# A nanobody against flavodoxin, side chain by side chain

Let's begin with the surface our binder covers: a largely helical patch on flavodoxin from Gammaproteobacteria, where aliphatic and aromatic side chains lie among charged and polar ones. The binder is a nanobody, with binding loops CDR1, CDR2 and CDR3.

Here is the target: MIYSPSPVVAAKNQWLSSQVDVEFPTAQSLEGRDIYHALSRHTEVSLFQPQACDAPLLQEIYLVDFHRLTVWFALLQATRSSTQHEQERLVEFFTQIIYSPPCQLFLGFHLGEPVAAGMVTEHEHMVLLSDLVVKPNPLFDTREAFAQALYAKWQAITASDATPYIEL

And here is the starting binder: EVQLLESGGGEVQPGGSLRLSCAASGFIGKYDLYSWYRQAPGKQREWVSEIFYPDPTLYAESVKGRFTISRDNAKNTLYLQMSSLRAEDTAVYYCAKETFTFELKSTLHWGQGTLVTVKP

Modelled complex:
């Protein structure tokens, strides 16, 4: 059965928004959330068609499980804006993330440098590849190329039969 | 120029306590990550603890519950409170600072180290 992606998109958006729904949020992190939403207003979700991916490429993709990796994730996400002010606010927002289900953060590296970031959210038999950022690098030409490697990495860890979607 | 100067090392009996300090000077960035590492004779340098205000502090499993990292922002000084010390804690302790920038580059800065010796 193929499910509508609306619940998994909602789960991801609610999870992100809730990272600053705390007793004493900084004004900067709240502004960062608003900027994130503005930058994400025109994204589209579609079925993701997995393709075979080279095994060595998966070794360049890491689950974010140390907070210094969260800083790299946040800095990559900040490249979605061209202004320093918005970049600073986006980093303030993304550095509030506390690792928890249903979302996982991933980084792609090349020669020790962070070159790609993305999120994987699993909810109600669906998985969403979202918040994909790729800076110029020789491993991943596009966000779609990174998404292929990211999905393969996630499948290697999870072995799930969930229906995959991609948000671009 | 970033400089890190450790102090507080010394010789202690098993079960004892020491407090290490690391005075930081030079550039102080918004996204700086401060860490303690240690290196026992003949071993590779290993991560001990890190602090990134305002996030929770993190510890290597081998020191969890015995060591506490903290920072005095007014003095730009990093601390490592060590208690219940064991012979295997004998090492040169290094403080480190990782400075992150929007250019997606980081620079890791090291102190010169301070020796902690836990008697057999």
């Amino acid at each position: 059965m193929i499910y509508s992606p609306s619940p998994v998109v909602a789960a991801k958006n609610q999870w992100l928004s809730s990272q600053v729904d705390v007793e004493f949020p900084t004004a900067q992190s709240l502004e960062g959330r608003d900027i994130y939403h503005a930058l994400s207003r025109h994204t589209e979700v579609s079925l993701f068609q997995p393709q075979a991916c080279d095994a060595p490429l998966l070794q360049e993709i890491y689950l974010v499980d140390f907070h210094r990796l969260t800083v790299w994730f946040a800095l990559l996400q900040a490249t979605r804006s061209s202004t320093q002010h918005e970049q600073e606010r986006l980093v303030e927002f993304f550095t509030q993330i506390i690792y928890s289900p249903p979302c996982q953060l991933f980084l792609g590296f090349h020669l020790g440098e962070p070159v790609a970031a993305g999120m994987v959210t699993e909810h109600e038999h669906m998985v969403l590849l979202s918040d994909l950022v790729v800076k110029p690098n020789p491993l991943f030409d596009t966000r779609e190329a990174f998404a292929q490697a990211l999905y393969a990495k996630w499948q290697a860890i999870t072995a799930s039969d969930a229906t995959p979607y991609i948000e671009l | 120029e970033v400089q890190l100067l450790e102090s507080g090392g010394g010789e202690v009996q098993p079960g004892g306590s020491l407090r290490l300090s690391c005075a930081a000077s030079g550039f102080i960035g918004k996204y700086d990550l401060y860490s303690w590492y240690r290196q026992a004779p003949g071993k590779q340098r290993e991560w001990v603890s890190e602090i990134f205000y305002p996030d929770p502090t993190l510890y290597a499993e081998s020191v969890k519950g015995r060591f506490t990292i903290s920072r005095d922002n007014a003095k730009n000084t990093l601390y490592l409170q060590m208690s219940s010390l064991r012979a295997e804690d004998t090492a040169v302790y290094y403080c480190a600072k990782e400075t992150f920038t929007f250019e997606l580059k980081s620079t890791l800065h090291w102190g010169q180290g301070t020796l902690v010796t836990v008697k057999p």

Every gain, loss and tie we discuss, like every structure, is computed rather than measured. Numbering runs sequentially along each chain, with no antibody scheme. We build each design on the best one so far, our baseline, and compare the two.

## L104D

We start in the binder's CDR3, where L104 rests against target L75, L76 and K135. Next to the baseline, the L104D variant is predicted to bind far worse.

No reliable bound arrangement emerges. The likely trouble is that a charged carboxylate must shed water to sit beside two leucines. We keep L104.

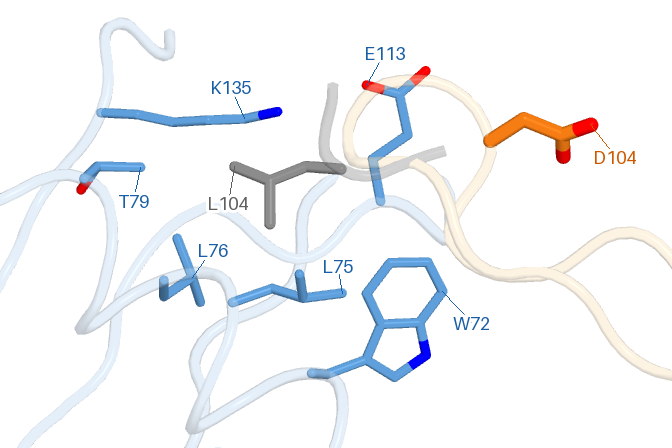
L104D laid onto the baseline pose near target L75, L76 and K135, with the old side chain gray, the new one orange and target residues blue. Throughout, dashed lines are the polar contacts of just the one model drawn; a bond that most other predictions lack is treated as absent in the text.

## F102L

In the same loop, F102 touches target L75, Q87, E88 and V91. With leucine there, the modelled complex is likely tighter, so F102L joins the baseline.

The leucine lies against target Q84 and Q87. Meanwhile, binder K30 switches its salt bridge from target E92 to E88, and binder P56 gains a backbone hydrogen bond to target H67. Perhaps the smaller side chain lets the whole binder settle differently.

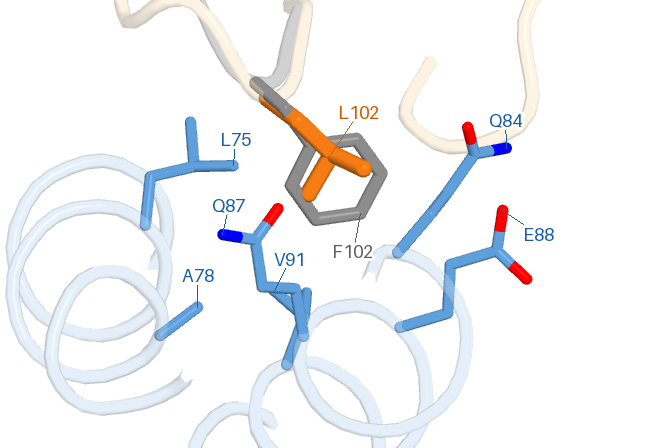
F102L among target L75, Q84, Q87, E88 and V91.

## L33D/F52K/P56S

In CDR1, L33 meets target R68. In CDR2, F52 covers target V71 and T95, and P56 bonds to H67. Carrying L33D/F52K/P56S, the binder is predicted to fall far short of the baseline.

We have no trustworthy pose to inspect. Putting charges at two hydrophobic contacts is a plausible cause, but we cannot separate the three replacements, and we keep none.

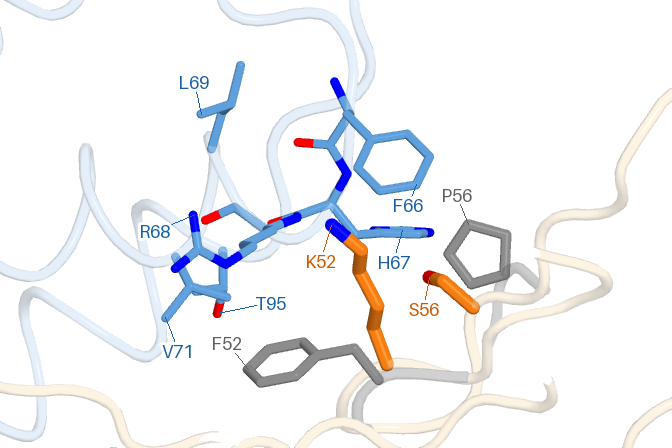
F52K and P56S laid onto the baseline pose, near target H67, V71 and T95.

## Y31I/F52N/F100Y

Now consider three binder aromatics: Y31 on target V91, F52 on V71 and T95, and F100 on V71, W72 and L75. Once Y31I/F52N/F100Y is in place, the binder is expected to hold on much more loosely.

Its position on the target becomes uncertain. Losing two rings may cost nonpolar contact, and the added hydroxyl may be awkward to bury. The baseline stands.

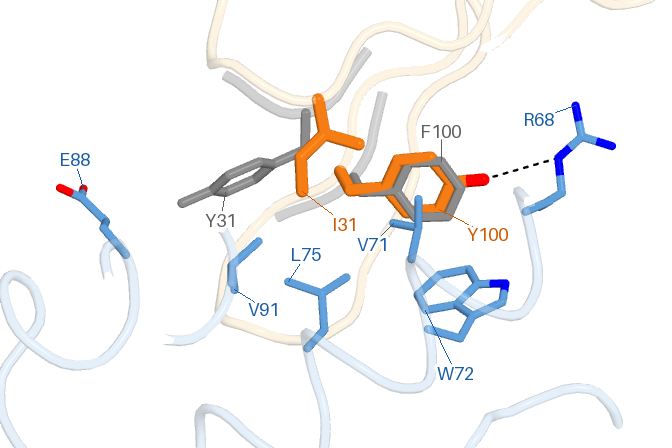
F100Y and Y31I with target V71, W72, L75 and V91.

## K30H/Y31K/L58Q

Binder K30 pairs with target E88, Y31 leans on V91, and L58 in CDR2 lies against F66 and H67. Together, the three replacements leave predicted affinity about the same.

H30 touches target E92, K31 only grazes E88 and V91, and Q58 keeps leucine's neighbours while hydrogen bonding to the H67 backbone. Binder Y53 and P54 gain contacts, but P56 loses its hydrogen bond. Gains and losses may cancel, and we carry nothing forward.

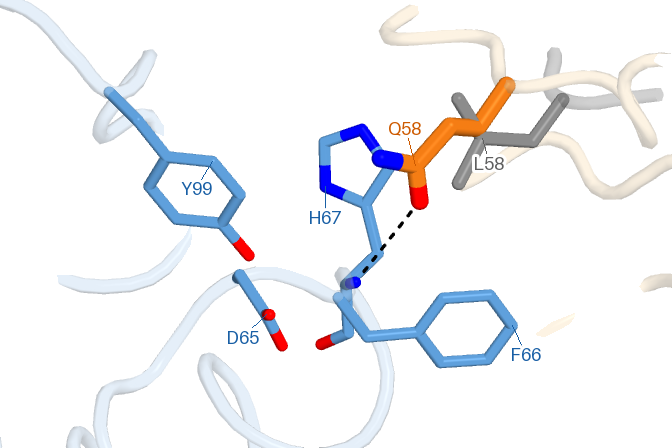
L58Q beside target F66 and H67.

## E98D/L102Q/L104W

Back in CDR3, E98 forms a salt bridge with target R68, L102 meets Q84 and Q87, and L104 nestles among W72, L75, L76 and K135. Compared with the baseline, E98D/L102Q/L104W is computed to bind far worse.

Without a dependable complex, we can only infer why: aspartate may reach too short, glutamine may be too polar, or tryptophan too bulky. We set all three aside.

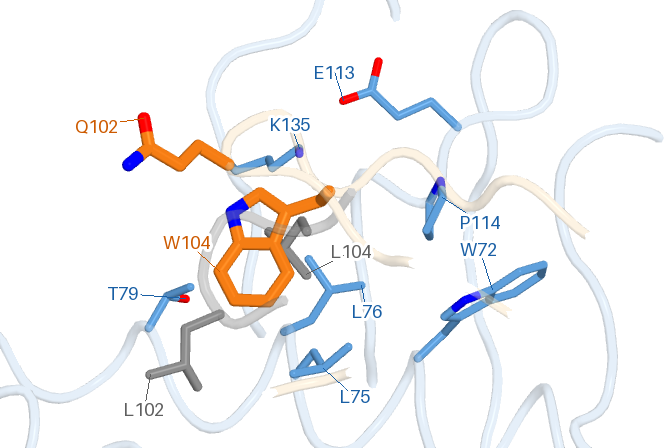
L104W and L102Q with target W72, L75, L76 and K135.

## E98L/L104A/S106R

This design revisits binder E98, the partner of target R68, and L104, beside the target's leucines. It also replaces S106, which touches target W72. The predicted complex is likely much looser than the baseline's.

No convincing pose appears. Removing the acid and adding arginine could repel target R68, while alanine could leave a gap. Again the baseline stays.

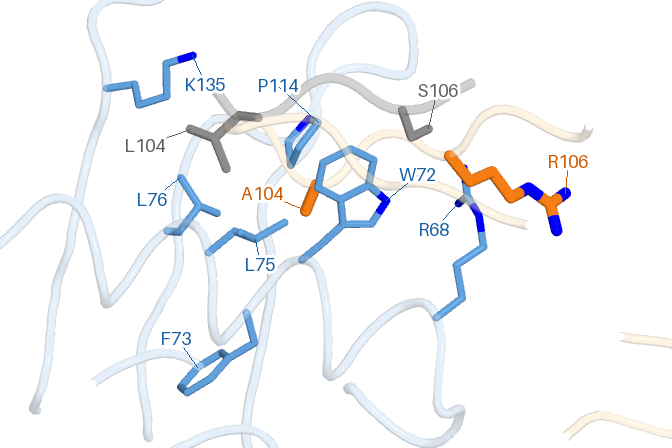
L104A and S106R laid onto the baseline pose, near target R68, W72, L75 and L76.

## K30R

In CDR1, K30 is salt-bridged to target E88. Carrying arginine instead, the binder roughly matches the baseline in predicted binding.

R30 pairs with target E92, while binder E50 loses its contact with target H67 and P56 its hydrogen bond. One acidic partner seems about as useful as the other. We stay with lysine.

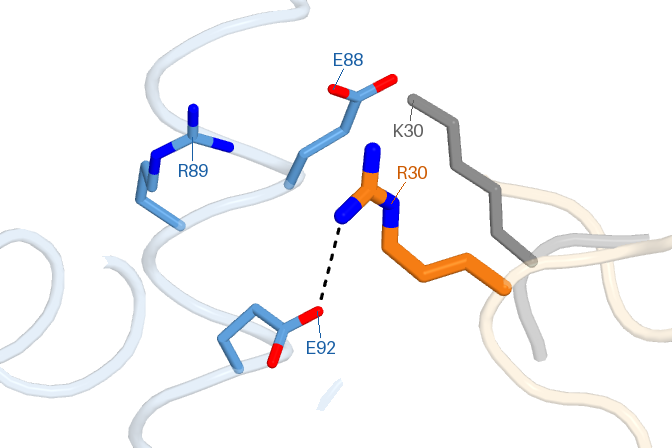
K30R near target E88, R89 and E92.

## P56I/L102F/L104G

Binder P56 sits on target H67, L102 on Q84 and Q87, and L104 on the patch around L75. With P56I/L102F/L104G in place, modelled binding is far looser.

The binder cannot be placed with confidence. We already know phenylalanine ranks below leucine at 102, and glycine probably compounds that by removing a hydrophobic side chain. The proline's share is unknown, and none of these goes forward.

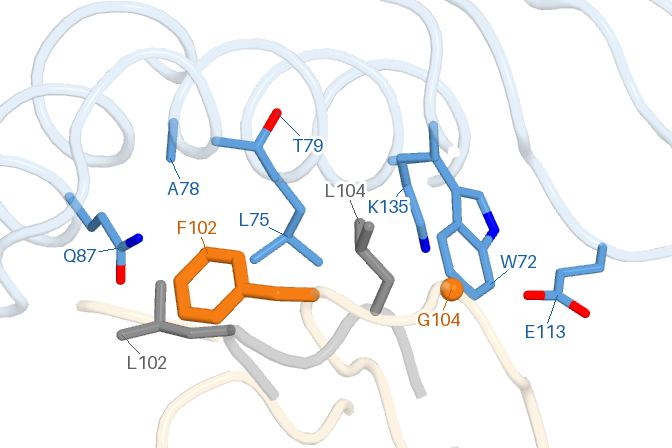
L102F and L104G with target W72, L75, Q87 and K135.

## S106D

Next we take S106 alone, the CDR3 residue against target W72. Replacing it with aspartate does not appreciably alter computed affinity.

D106 keeps that contact and adds a salt bridge to target R68. The cost of desolvating the charge may offset the attraction, so serine remains.

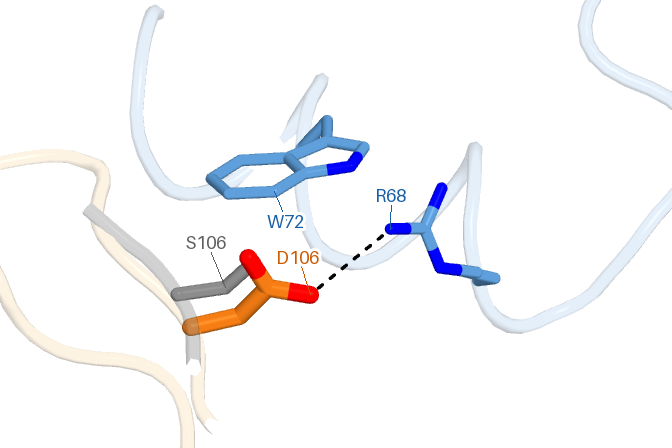
S106D beside target R68 and W72.

## Y53K

In CDR2, Y53 only brushes target T26 and E92. Set against the baseline, the Y53K variant is predicted to bind far better, and it becomes our new baseline.

K53 forms a salt bridge with target E92, and binder L33 gains contact with target H67. A flexible cation presumably suits this acidic spot better than a scarcely engaged ring.

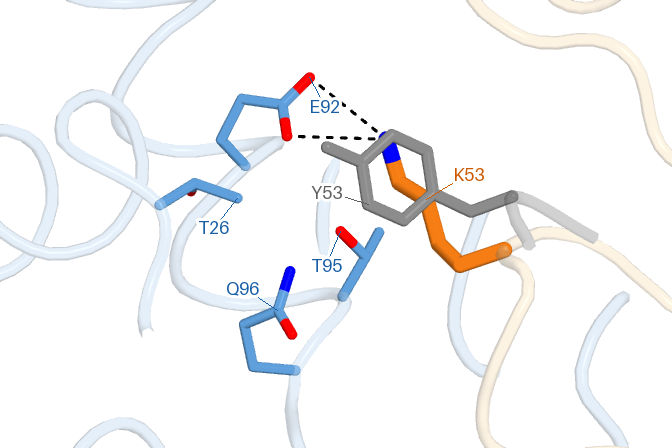
Y53K among target T26, E92, T95 and Q96.

## T57P

Further along CDR2, T57 makes glancing contact with target H67. With proline there, the modelled complex is likely no tighter or looser.

P57 is just as peripheral, which may explain the tie. Binder P54 and D55 pick up target Q96 and H67 respectively, while P56 stops resting on H67. The baseline is unchanged.

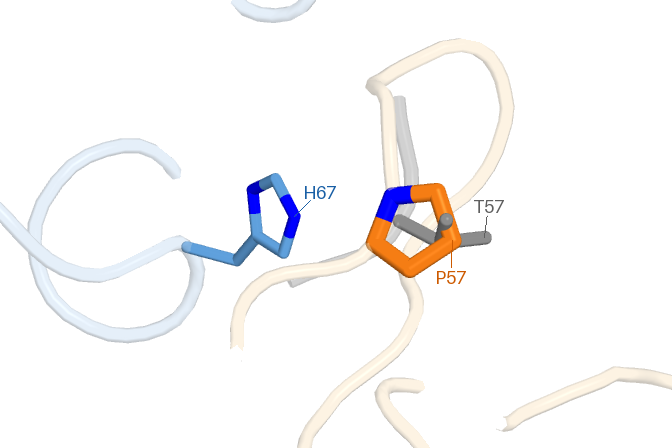
T57P next to target H67.

## D55L

Binder D55, also in CDR2, has no lasting contact with the target. The binder carrying D55L performs about as well as the baseline in predicted binding.

L55 reaches target H67, T70, T95 and Q96, but binder K53 loses its salt bridge and P56 its packing against H67. This may be an even trade, or the bridge may be only part of lysine's benefit. We leave the baseline alone.

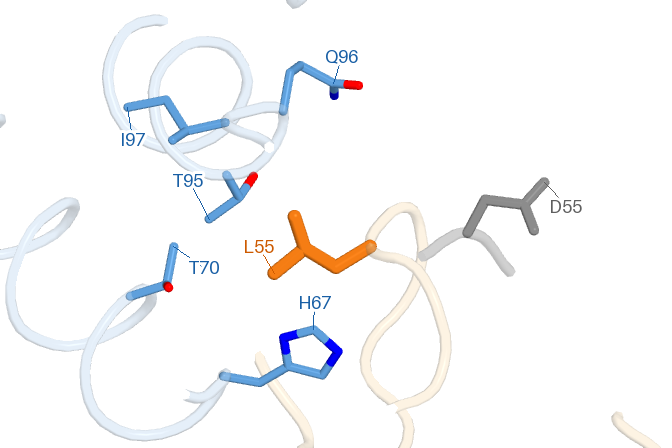
D55L among target H67, T70, T95 and Q96.

## Y31V/L104V/S106D

Binder Y31 contacts target V91, L104 contacts W72, L75, L76 and K135, and S106 contacts W72. Once these three replacements are made, the binder is expected to bind much more loosely.

We get no credible pose. S106D alone is neutral on an earlier baseline, so suspicion falls on the valines, either of which may be too short. We drop this design.

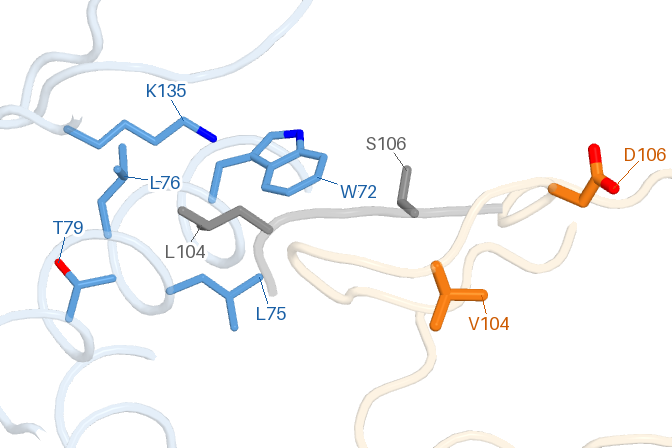
L104V and S106D laid onto the baseline pose, near target W72, L75 and L76.

## F52Y/D55L/T57P

Within CDR2, F52 lies against target H67, V71 and T95, D55 has no steady partner, and T57 skims H67. The combined replacement increases predicted affinity, and all three enter the baseline.

Y52 keeps the ring's contacts, L55 meets target H67, T95 and Q96, and P57 stays marginal. The K53 salt bridge and P56 packing on H67 are again lost. Since D55L and T57P are each neutral alone, the gain may come from tyrosine or from the combination; the contacts don't settle it.

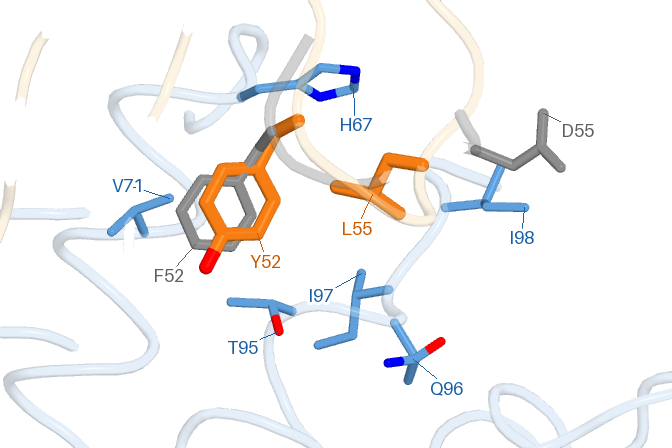
F52Y and D55L with target H67, V71, T95 and Q96.

## L33S

In CDR1, L33 presses against target H67 and R68. Next to the baseline, L33S is predicted to bind about equally well.

Serine hardly reaches R68, and binder K30 and E98 lose some packing. However, binder E50 gains a hydrogen bond to the R68 backbone and F100 now touches that residue, so neighbours may compensate. We retain leucine.

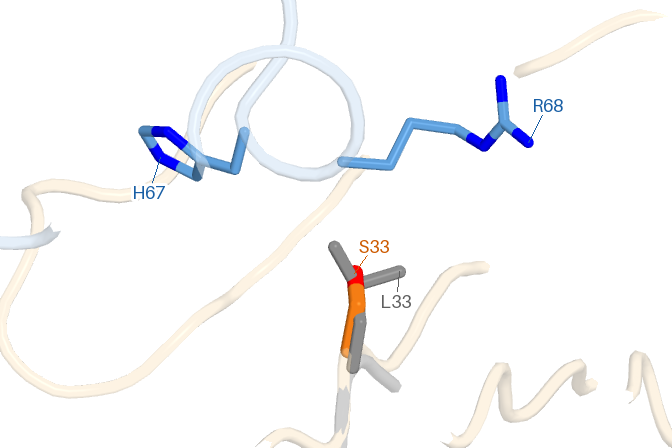
L33S beside target H67 and R68.

## What this target wants

Our best design overall carries F52Y/Y53K/D55L/T57P/F102L. Its modelled interface is confident, and it is predicted to bind far better than the start.

Here is its sequence: EVQLLESGGGEVQPGGSLRLSCAASGFIGKYDLYSWYRQAPGKQREWVSEIYKPLPPLYAESVKGRFTISRDNAKNTLYLQMSSLRAEDTAVYYCAKETFTLELKSTLHWGQGTLVTVKP

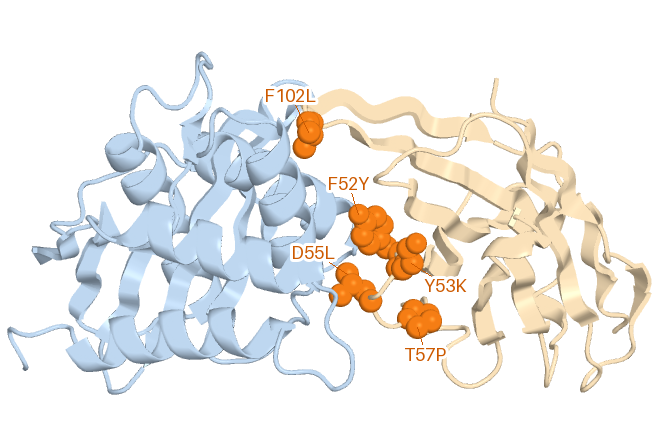
The whole final complex, with the target pale blue, the binder pale orange and side chains that differ from the start as orange spheres.

So what do the predictions favor? In CDR3, they favor hydrophobic cover for the target's V71, W72, L75 and L76, supplied by F100 and L104. Leucine is preferred to phenylalanine at 102. Binder E98 pairs with target R68, although neither it nor F100 is tested alone.

In CDR2, they favor an aromatic ring at 52 over target H67, V71 and T95, and lysine over tyrosine at 53, near target E92. Y52, L55 and P57 help as a set. Binder positions 30, 33 and 106 are more forgiving, accepting arginine, serine and aspartate respectively.

The predictions argue most directly against aspartate at 104, and every combination that replaces this leucine also fares badly. So do those that remove the ring at 52 or replace E98. They favor preserving that core and matching the chemistry around it, remembering that an extra contact need not mean tighter predicted binding.